# Designing a minibinder against a phage tail tube protein

The target is a phage tail tube protein from Oceanospirillaceae, or possibly one domain of it.

Target sequence: MAKVAKKLYFDIPTIGRVNSLSGATFNPGGSKRDAVMADTGVAGFTEEPVAPSCEFKIVNTSDIDQNLLRNLVDVNVTVQDDNNKVWVINGAWMTEPPVLSGGEYSCKMQGISADLVK

Starting binder sequence: SNTDVKIRTIEKDGKTVEIQLFDKDGNKLFTLKREDGKLIAFNADGKEEDPKAIRKRFMKAVKDAAAEGKPIELDGKDVTMDEAMQRLVVFLNQ

Predicted structure:
């Protein structure tokens, strides 16, 4: 019986390992297809890459520098689930400044590509 | 500082083959280009540099402009940071 992964771990250069039990997401990206309409219905589609993305929260401890988080650019992020699948998001950047709420920074990142490495 | 960014693309056969970044005054800062399937990059002096270093500067320039509320222009049209980054992602994955 296959185990459904419920927990994501992120490893981010200079920050280290981030454990996110809830509210974390990972989208490995891919292709988005849009229909192209003609008089007789769908004639075809267009296709463009979808950048991989992730969202996670980091507890705001005295070791966390908001400017360090905000300035992450072109870094490789490792994403691991509890089904032992491991991805790398290549060339990731913070898409928005981190949002501090409830003692945690909410972080959103996107990257160039994502590779399943295990 | 000089964080306003203007991006120009050059397309061939429906694919972006070159991306150039200019400052607000129209000075070319660097170029990323695909030639014979290889990614190559040039600085403002026209000297070849590591493409990974130049793409990082591209991303940083776009992020800095967005953080400062400065316009980002792509081929003559104002765009968001996300739109500019998506164009780079498309180019880098070709």
């Amino acid at each position: 019986m296959a185990k459904v992964a419920k927990k994501l771990y992120f490893d981010i250069p200079t920050i280290g390992r981030v454990n996110s039990l809830s509210g974390a997401t990972f989208n490995p990206g891919g292709s988005k297809r849009d229909a192209v309409m003609a008089d007789t219905g769908v004639a075809g589609f267009t296709e463009e890459p979808v950048a991989p993305s992730c969202e996670f929260k980091i507890v705001n401890t005295s070791d966390i520098d908001q400017n360090l988080l905000r300035n992450l650019v072109d870094v490789n992020v490792t994403v691991q689930d509890d089904n032992n699948k491991v991805w790398v998001i290549n060339g990731a950047w913070m898409t928005e400044p981190p949002v501090l709420s409830g003692g945690e920074y909410s972080c959103k990142m996107q990257g160039i590509s994502a590779d399943l490495v295990k | 500082s000089n964080t306003d960014v203007k991006i120009r693309t050059i397309e061939k056969d429906g694919k972006t083959v070159e991306i150039q970044l200019f400052d607000k005054d129209g000075n070319k800062l660097f170029t990323l280009k695909r030639e014979d399937g290889k990614l190559i990059a040039f600085n403002a002096d026209g000297k070849e540099e590591d493409p990974k270093a130049i793409r990082k500067r591209f991303m940083k320039a776009v992020k800095d402009a967005a953080a400062e509320g400065k316009p980002i222009e792509l081929d003559g049209k104002d765009v968001t940071m996300d739109e500019a980054m998506q164009r780079l992602v498309v180019f880098l994955n070709q």

All structures and effects on binding described here are computed predictions, not measurements.

## Variant 1

Problem: The starting binder is the first parent, the design to beat. How does it fare with Met59→Arg in helix 1 and Met85→Phe in helix 2?

Solution: The variant scores far below the parent and is dropped. Both methionines lie against target Trp93, and Met59 also meets Val73, Asp74 and Ile112. The variant has no reliable docked position; a charge or a rigid ring may fit this mostly nonpolar patch badly.

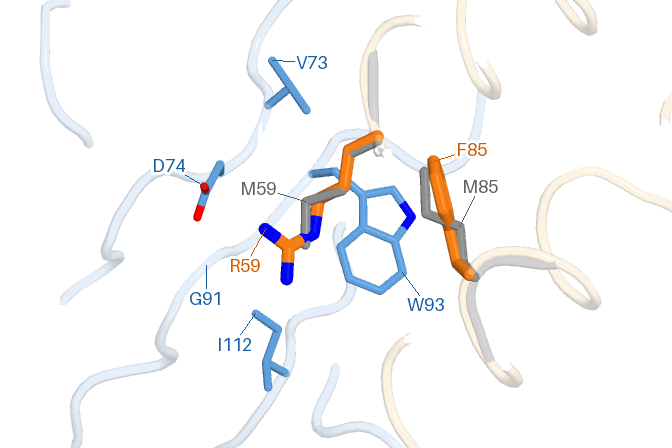
Met59→Arg and Met85→Phe overlaid on the parent's pose, with old side chains gray, new ones orange, and target residues, including Trp93 and Ile112, blue. Here and below, any dashes link polar atoms that lie close in one sampled model; a bond that most other predictions lack is treated as absent in the text.

## Variant 2

Problem: What follows from Arg55→Ala, Lys56→Leu, Lys60→Arg and Lys63→Tyr, all in helix 1?

Solution: The set is predicted to be very harmful and is discarded. The new placement is uncertain, but alanine cannot keep Arg55's salt bridge to target Asp74, and tyrosine is unlikely to reproduce Lys63's hydrogen bonds to the target backbone at Arg70 and Met94.

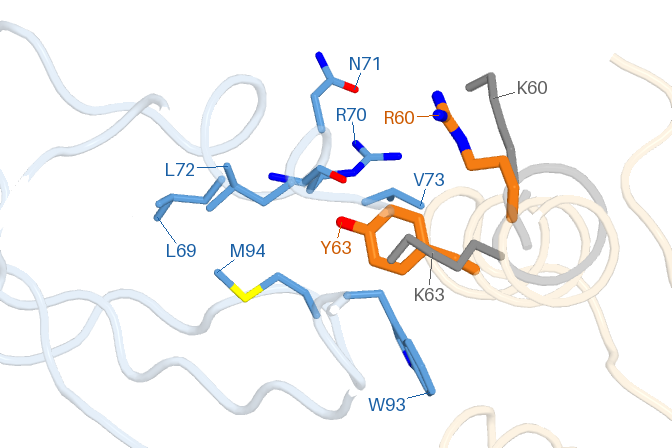
Lys63→Tyr and Lys60→Arg near target Arg70, Val73 and Met94.

## Variant 3

Problem: How does Lys52→Tyr in helix 1 combine with Met81→Lys, Asp82→Asn and Gln86→His in helix 2?

Solution: This is a far poorer predicted binder, so the parent stays. In the parent, Met81 touches target Thr95 and Gln86 hydrogen-bonds to the backbone of target Pro49. Without a dependable model of the new complex, no single replacement can be blamed.

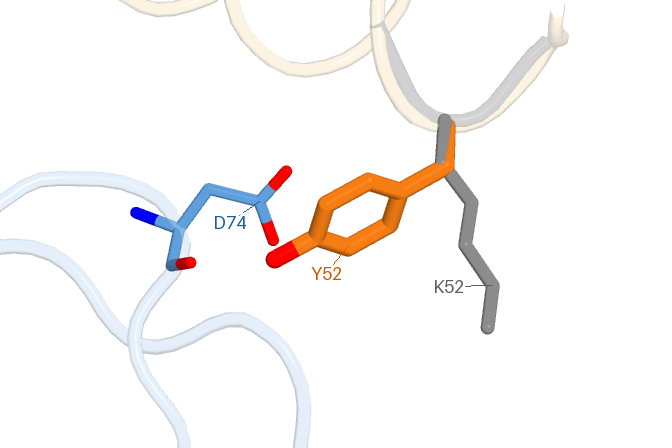
Lys52→Tyr overlaid on the parent's pose, near target Asp74.

## Variant 4

Problem: What do Lys52→Gln in helix 1 and Leu92→Tyr in helix 2 do?

Solution: They are expected to hurt greatly and are not kept. Tyr92 retains leucine's contact with target Ile112, while Gln52 gives up a faint touch on target Asp74. Helix 2 gains contacts, including a hydrogen bond from Asp82 to target Trp93, but helix 1 loses packing against target Val73 and Asp74, which may matter more.

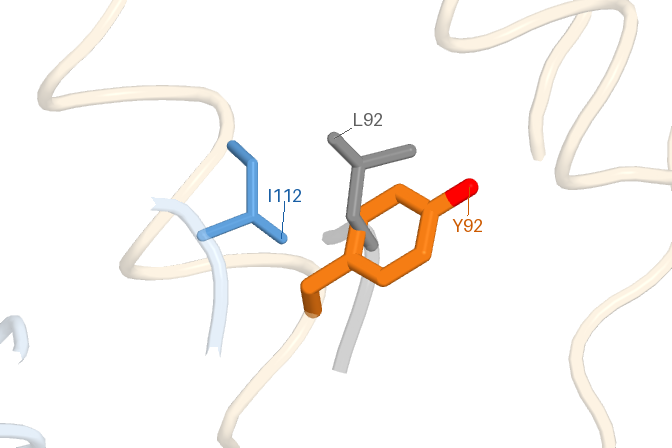
Leu92→Tyr beside target Ile112.

## Variant 5

Problem: What is the effect of Ile19→Met in strand 2 with Lys56→His in helix 1?

Solution: The variant scores above the parent and takes its place. Lys56 only rests against target Asp74, whereas His56 also hydrogen-bonds to it, as a ring NH can with a carboxylate. Binder Lys63 gains packing against target Met94; Arg55 loses its packing against Asp74 but keeps the salt bridge. Position 19 makes no lasting target contact, so histidine is the likelier contributor, though it is not tested alone.

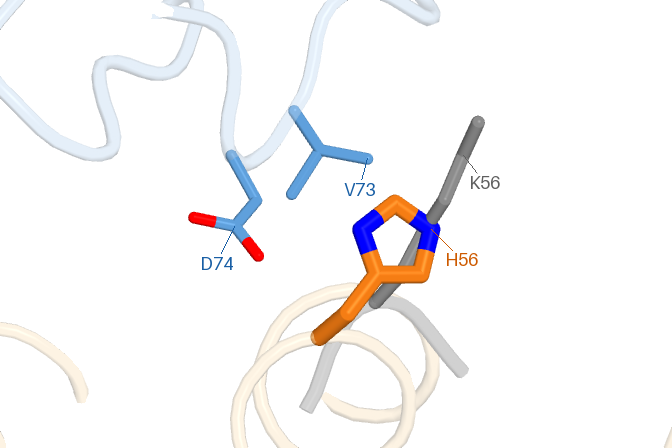
Lys56→His beside target Val73 and Asp74.

## Variant 6

Problem: How does Met81→Lys, in helix 2, fare by itself?

Solution: It is predicted to be very harmful in this parent, and Met81 stays. Lys81 trades methionine's contact with target Thr95 for a hydrogen bond to the Met94 backbone. Meanwhile, binder Lys63 loses its bond to target Arg70 and its packing against Met94. Two positive side chains may be competing for the same stretch of backbone.

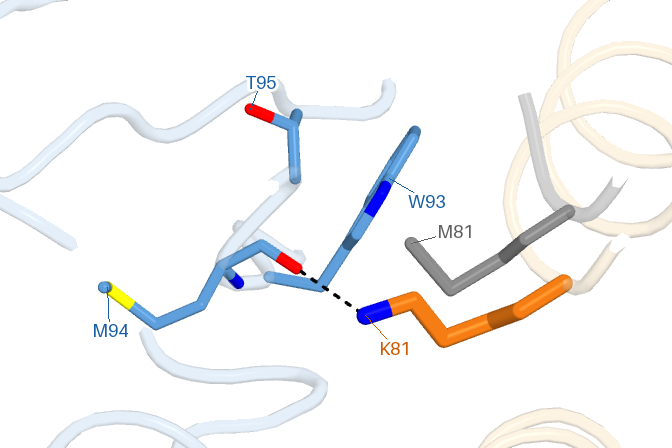
Met81→Lys beside target Trp93, Met94 and Thr95.

## Variant 7

Problem: What happens with Arg55→Pro and His56→Tyr in helix 1, plus Glu83→Leu and Met85→Leu in helix 2?

Solution: The variant scores far below the parent and is set aside. It replaces both residues that bond to target Asp74, and no convincing complex emerges. Proline, lacking a backbone NH, may also disturb the helix.

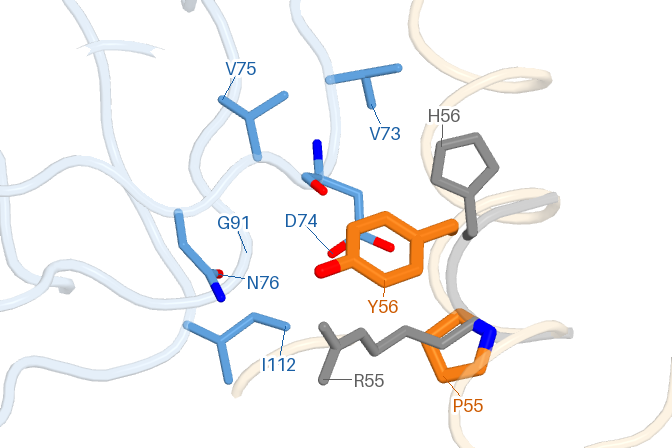
His56→Tyr and Arg55→Pro overlaid on the parent's pose, near target Asp74 and Ile112.

## Variant 8

Problem: Are Arg55→Lys and Lys63→Met, both in helix 1, expected to help or hurt?

Solution: They are expected to hurt, and neither is kept. Lys55 preserves the salt bridge to target Asp74 and the contact with Ile112. Met63 lies against target Asn71, Leu72, Val73 and Met94, but its side chain cannot donate lysine's hydrogen bonds to the Arg70 and Met94 backbone. That loss is the more plausible cause.

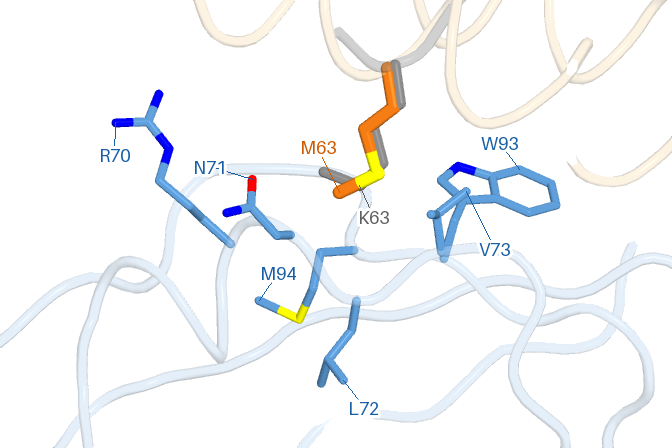
Lys63→Met near target Arg70, Val73 and Met94.

## Variant 9

Problem: What does Gln94→Leu do at the binder's C-terminal end?

Solution: It gives a much poorer predicted binder and is dropped. Binder Gln94 has no persistent contact with the target, yet the variant cannot be placed reliably. The contacts do not explain this result.

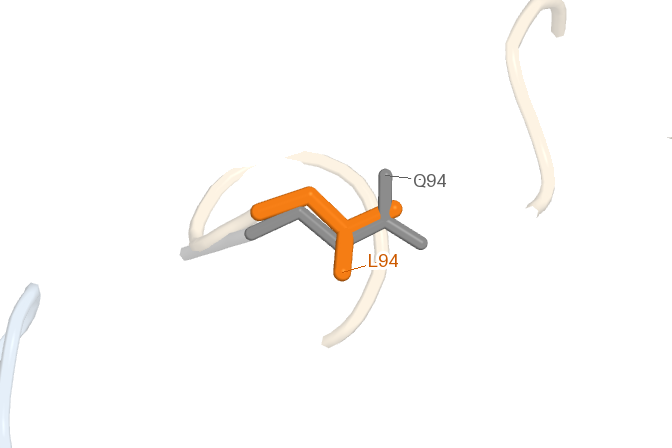
Gln94→Leu overlaid on the parent's pose, with no target residue close enough to draw.

## Variant 10

Problem: How does the binder respond to Arg55→Met alone, in helix 1?

Solution: The replacement is predicted to be very harmful, so Arg55 stays. Arginine both touches target Ile112 and pairs with Asp74. Methionine could offer the nonpolar contact but not the charge, and the docking becomes uncertain, suggesting that the salt bridge matters.

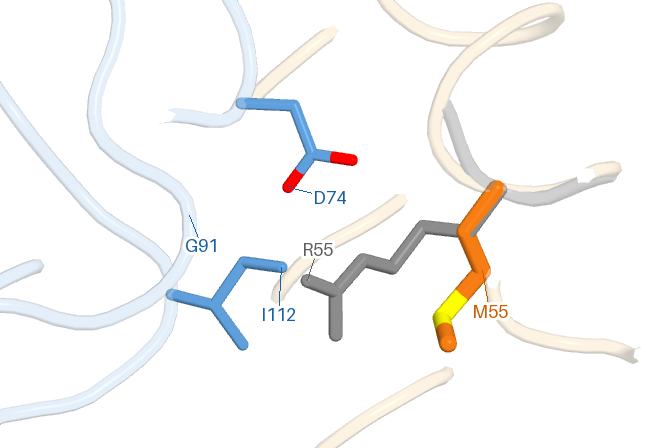
Arg55→Met overlaid on the parent's pose, near target Asp74 and Ile112.

## Variant 11

Problem: What comes of Arg55→Glu, Met59→Tyr, Lys60→Glu and Lys63→Leu along helix 1?

Solution: The variant scores far below the parent and is discarded. Its contacts cannot be read with confidence, but Glu55 probably repels target Asp74, which arginine attracts. Leu63 also cannot make lysine's hydrogen bonds to the target backbone.

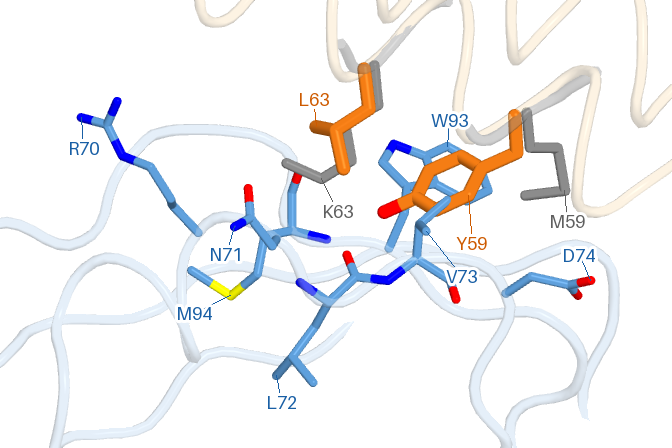
Lys63→Leu and Met59→Tyr overlaid on the parent's pose, near target Arg70, Asp74 and Trp93.

## Variant 12

Problem: How do Met59→Glu in helix 1 and Asp82→Asn in helix 2 fare?

Solution: The pair is expected to hurt badly and is not retained. Met59 sits against target Asp74 and Trp93, while Asp82 only grazes target Thr95. No trustworthy complex results, perhaps because Glu59 puts a negative charge beside Asp74 and removes nonpolar cover from Trp93.

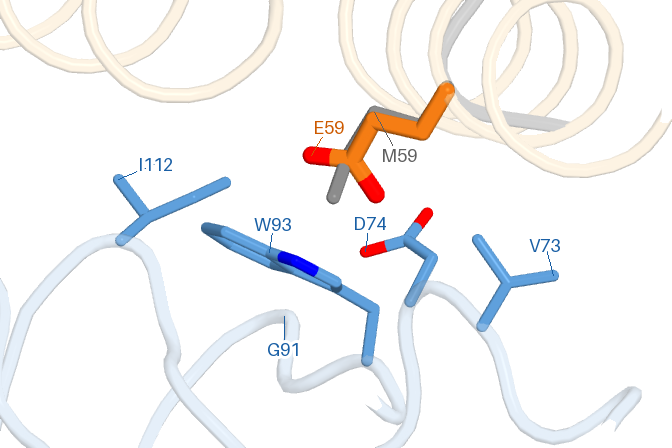
Met59→Glu overlaid on the parent's pose, near target Asp74 and Trp93.

## Variant 13

Problem: What results from His56→Arg in helix 1 with Met81→Gln, Gln86→Asn and Val89→Ile in helix 2?

Solution: This is a far poorer predicted binder, and the parent stands. The docking is too doubtful to show why. His56's bond to target Asp74 is given up, the shorter Asn86 may miss the backbone of target Pro49, and Ile89 may crowd valine's place against target Trp93 and Ile112.

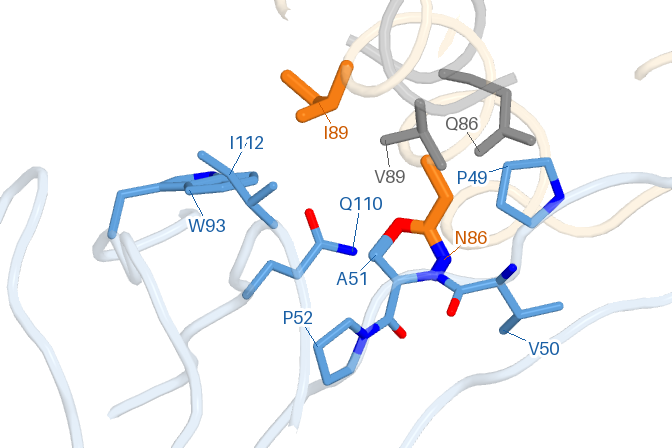
Val89→Ile and Gln86→Asn near target Pro49, Trp93 and Ile112.

## Variant 14

Problem: What does Ala67→Asn, in helix 1, do alone?

Solution: It is predicted to be helpful and joins the parent. Alanine makes no stable target contact. Asn67 lies against target Arg70 and hydrogen-bonds to it, including to its backbone, as well as to Asn71. An amide can both donate and accept hydrogen bonds, which likely suits this polar helical edge. Binder Met81 also gains contact with target Trp93.

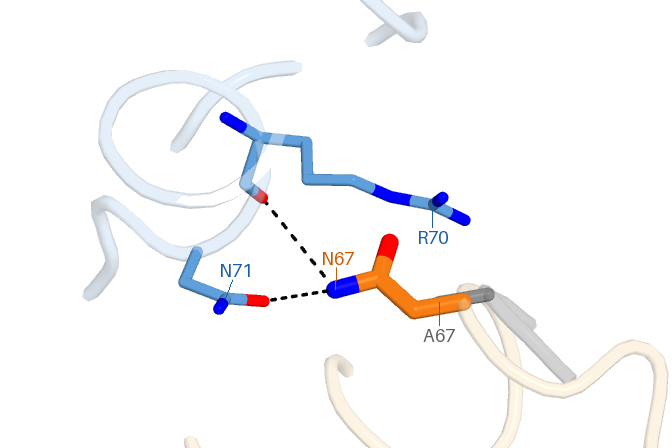
Ala67→Asn beside target Arg70 and Asn71.

## Variant 15

Problem: What happens with Glu11→Lys in strand 1, Lys63→Gln in helix 1, and Met81→Lys and Asp82→Asn in helix 2?

Solution: The variant scores above the parent, and all four replacements carry forward. Gln63 keeps the bond to target Arg70's backbone and exchanges the one at Met94 for one at Leu72. Lys81 now bonds to the Met94 backbone, keeping contact with target Thr95 but not Trp93. Where aspartate only brushes the target, Asn82 hydrogen-bonds to Trp93 and the Thr95 backbone. Position 11 stays out of steady contact.

Met81→Lys alone is predicted to be harmful in variant 6, so Gln63 may make room for it by vacating Met94 and removing a charge. The individual contributions are not isolated.

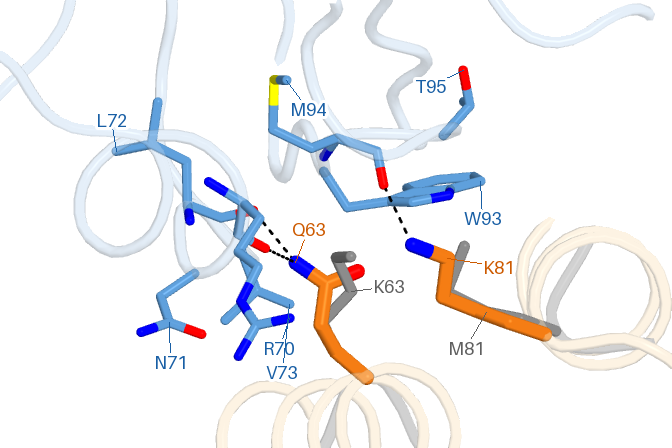
Lys63→Gln and Met81→Lys near target Arg70, Leu72, Met94 and Thr95.

## Variant 16

Problem: How do Arg55→Ala and Met59→Gln in helix 1 combine with Lys81→Arg and Leu92→Met in helix 2?

Solution: They are expected to hurt severely and are dropped. No clear binding position emerges. Losing the salt bridge to target Asp74 may be enough, as variant 10 suggests, and Gln59 is more polar than the methionine covering target Trp93 and Ile112.

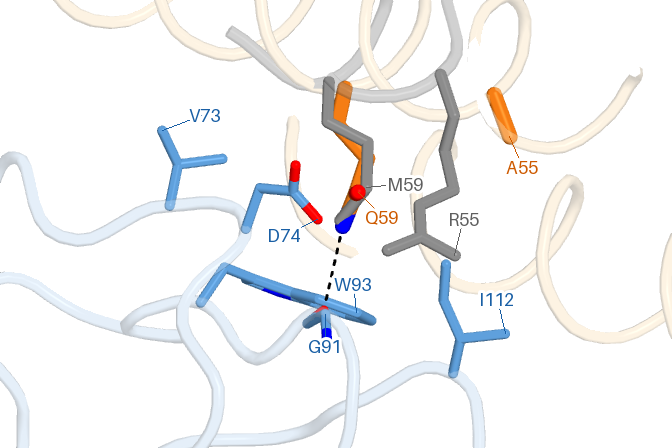
Met59→Gln and Arg55→Ala overlaid on the parent's pose, near target Asp74, Trp93 and Ile112.

## Variant 17

Problem: What follows from Arg55→Pro and Asn67→Arg in helix 1, with Met85→Phe and Leu92→Gln in helix 2?

Solution: The variant scores far below the parent and is not kept. The binder shifts, so position 92 leaves target Ile112 and bonds to the Arg70 backbone. The salt bridge to target Asp74 disappears, as do the hydrogen bonds from binder positions 63 and 67 and position 85's contact with target Trp93. The new bond seems poor compensation.

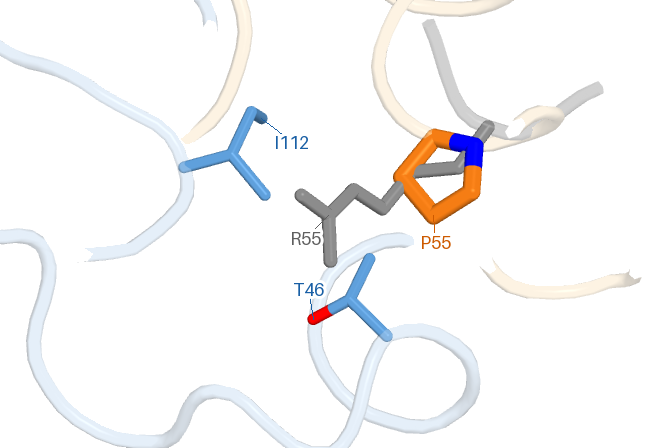
Arg55→Pro with target Thr46 and Ile112, the parent overlaid on the variant's pose.

## Variant 18

Problem: What is the effect of Lys52→Trp alone, in helix 1?

Solution: It is predicted to be very harmful, so Lys52 stays. Lysine only skims target Asp74, and tryptophan finds no steady partner. Farther along the helix, Lys60 loses contact with target Val73, while Gln63 and Asn67 lose bonds to the target backbone at Leu72 and Arg70, respectively. The effect may be indirect, through the seating of helix 1.

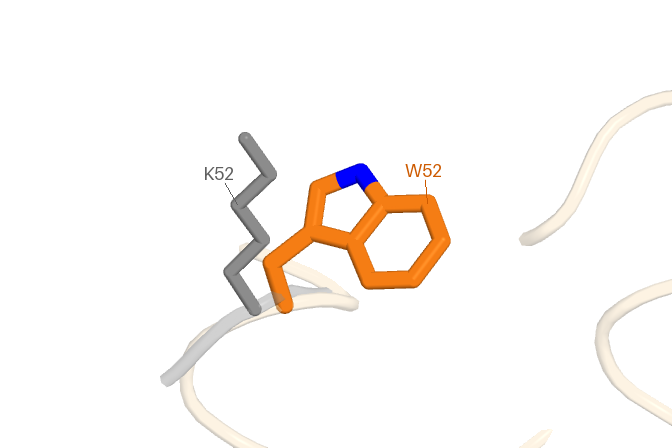
Lys52→Trp, with no target residue close enough to draw.

## Variant 19

Problem: How do Lys52→His and Lys60→Arg in helix 1 fare with Met85→Glu and Gln86→Ser in helix 2?

Solution: They make a much poorer predicted binder, leaving the parent in place. The new contacts are uncertain. One suspect is Glu85, which puts a charge where methionine covers target Trp93, though replacing Lys52, or Lys60 beside target Val73, may contribute.

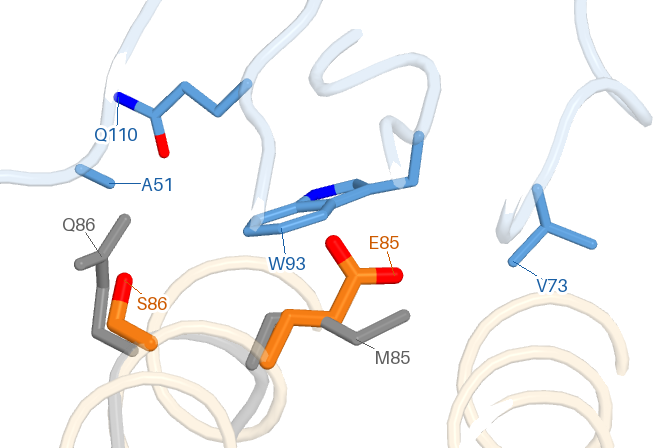
Gln86→Ser and Met85→Glu overlaid on the parent's pose, near target Ala51 and Trp93.

## What the target wants from a binder

The best design is variant 15, which scores far above the start. It carries Glu11→Lys, Ile19→Met, Lys56→His, Lys63→Gln, Ala67→Asn, Met81→Lys and Asp82→Asn.

Final binder sequence: SNTDVKIRTIKKDGKTVEMQLFDKDGNKLFTLKREDGKLIAFNADGKEEDPKAIRHRFMKAVQDAANEGKPIELDGKDVTKNEAMQRLVVFLNQ

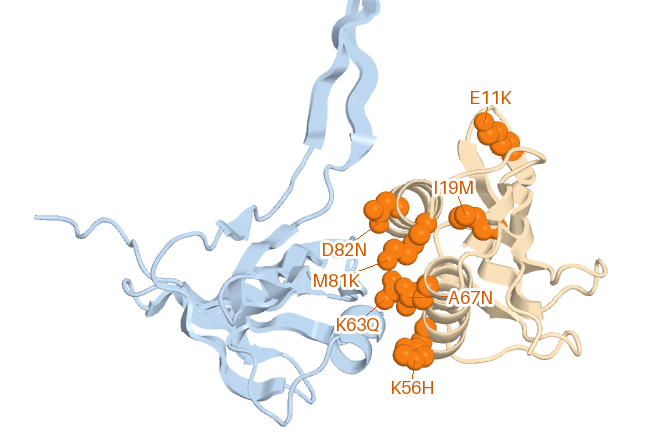
The whole final complex, with the target pale blue, the binder pale orange, and side chains that differ from the start as orange spheres.

The predictions favor two helices presenting a nonpolar center with a polar rim. In the center, binder Met59, Met85, Val89 and Leu92 cover the patch formed by target Trp93 and Ile112, while Val90 meets target Pro49 and Lys60 meets target Val73.

At the rim, they favor a positive charge at binder position 55 and a hydrogen-bonding histidine at 56, both facing target Asp74. The target's exposed backbone suits hydrogen-bond donors: Gln63 and Asn67 around target Arg70, Lys81 and Asn82 along target Trp93 to Thr95, and Asn93 at target Ile112.

They disfavor removing the charge at binder position 55, combining Lys81 with Lys63, and introducing Trp52 or Leu94, even though those two positions hardly touch the target. On the weaker evidence of combined replacements, they also argue against proline at 55, nonpolar side chains at 63, and charged or aromatic ones at 59 and 85.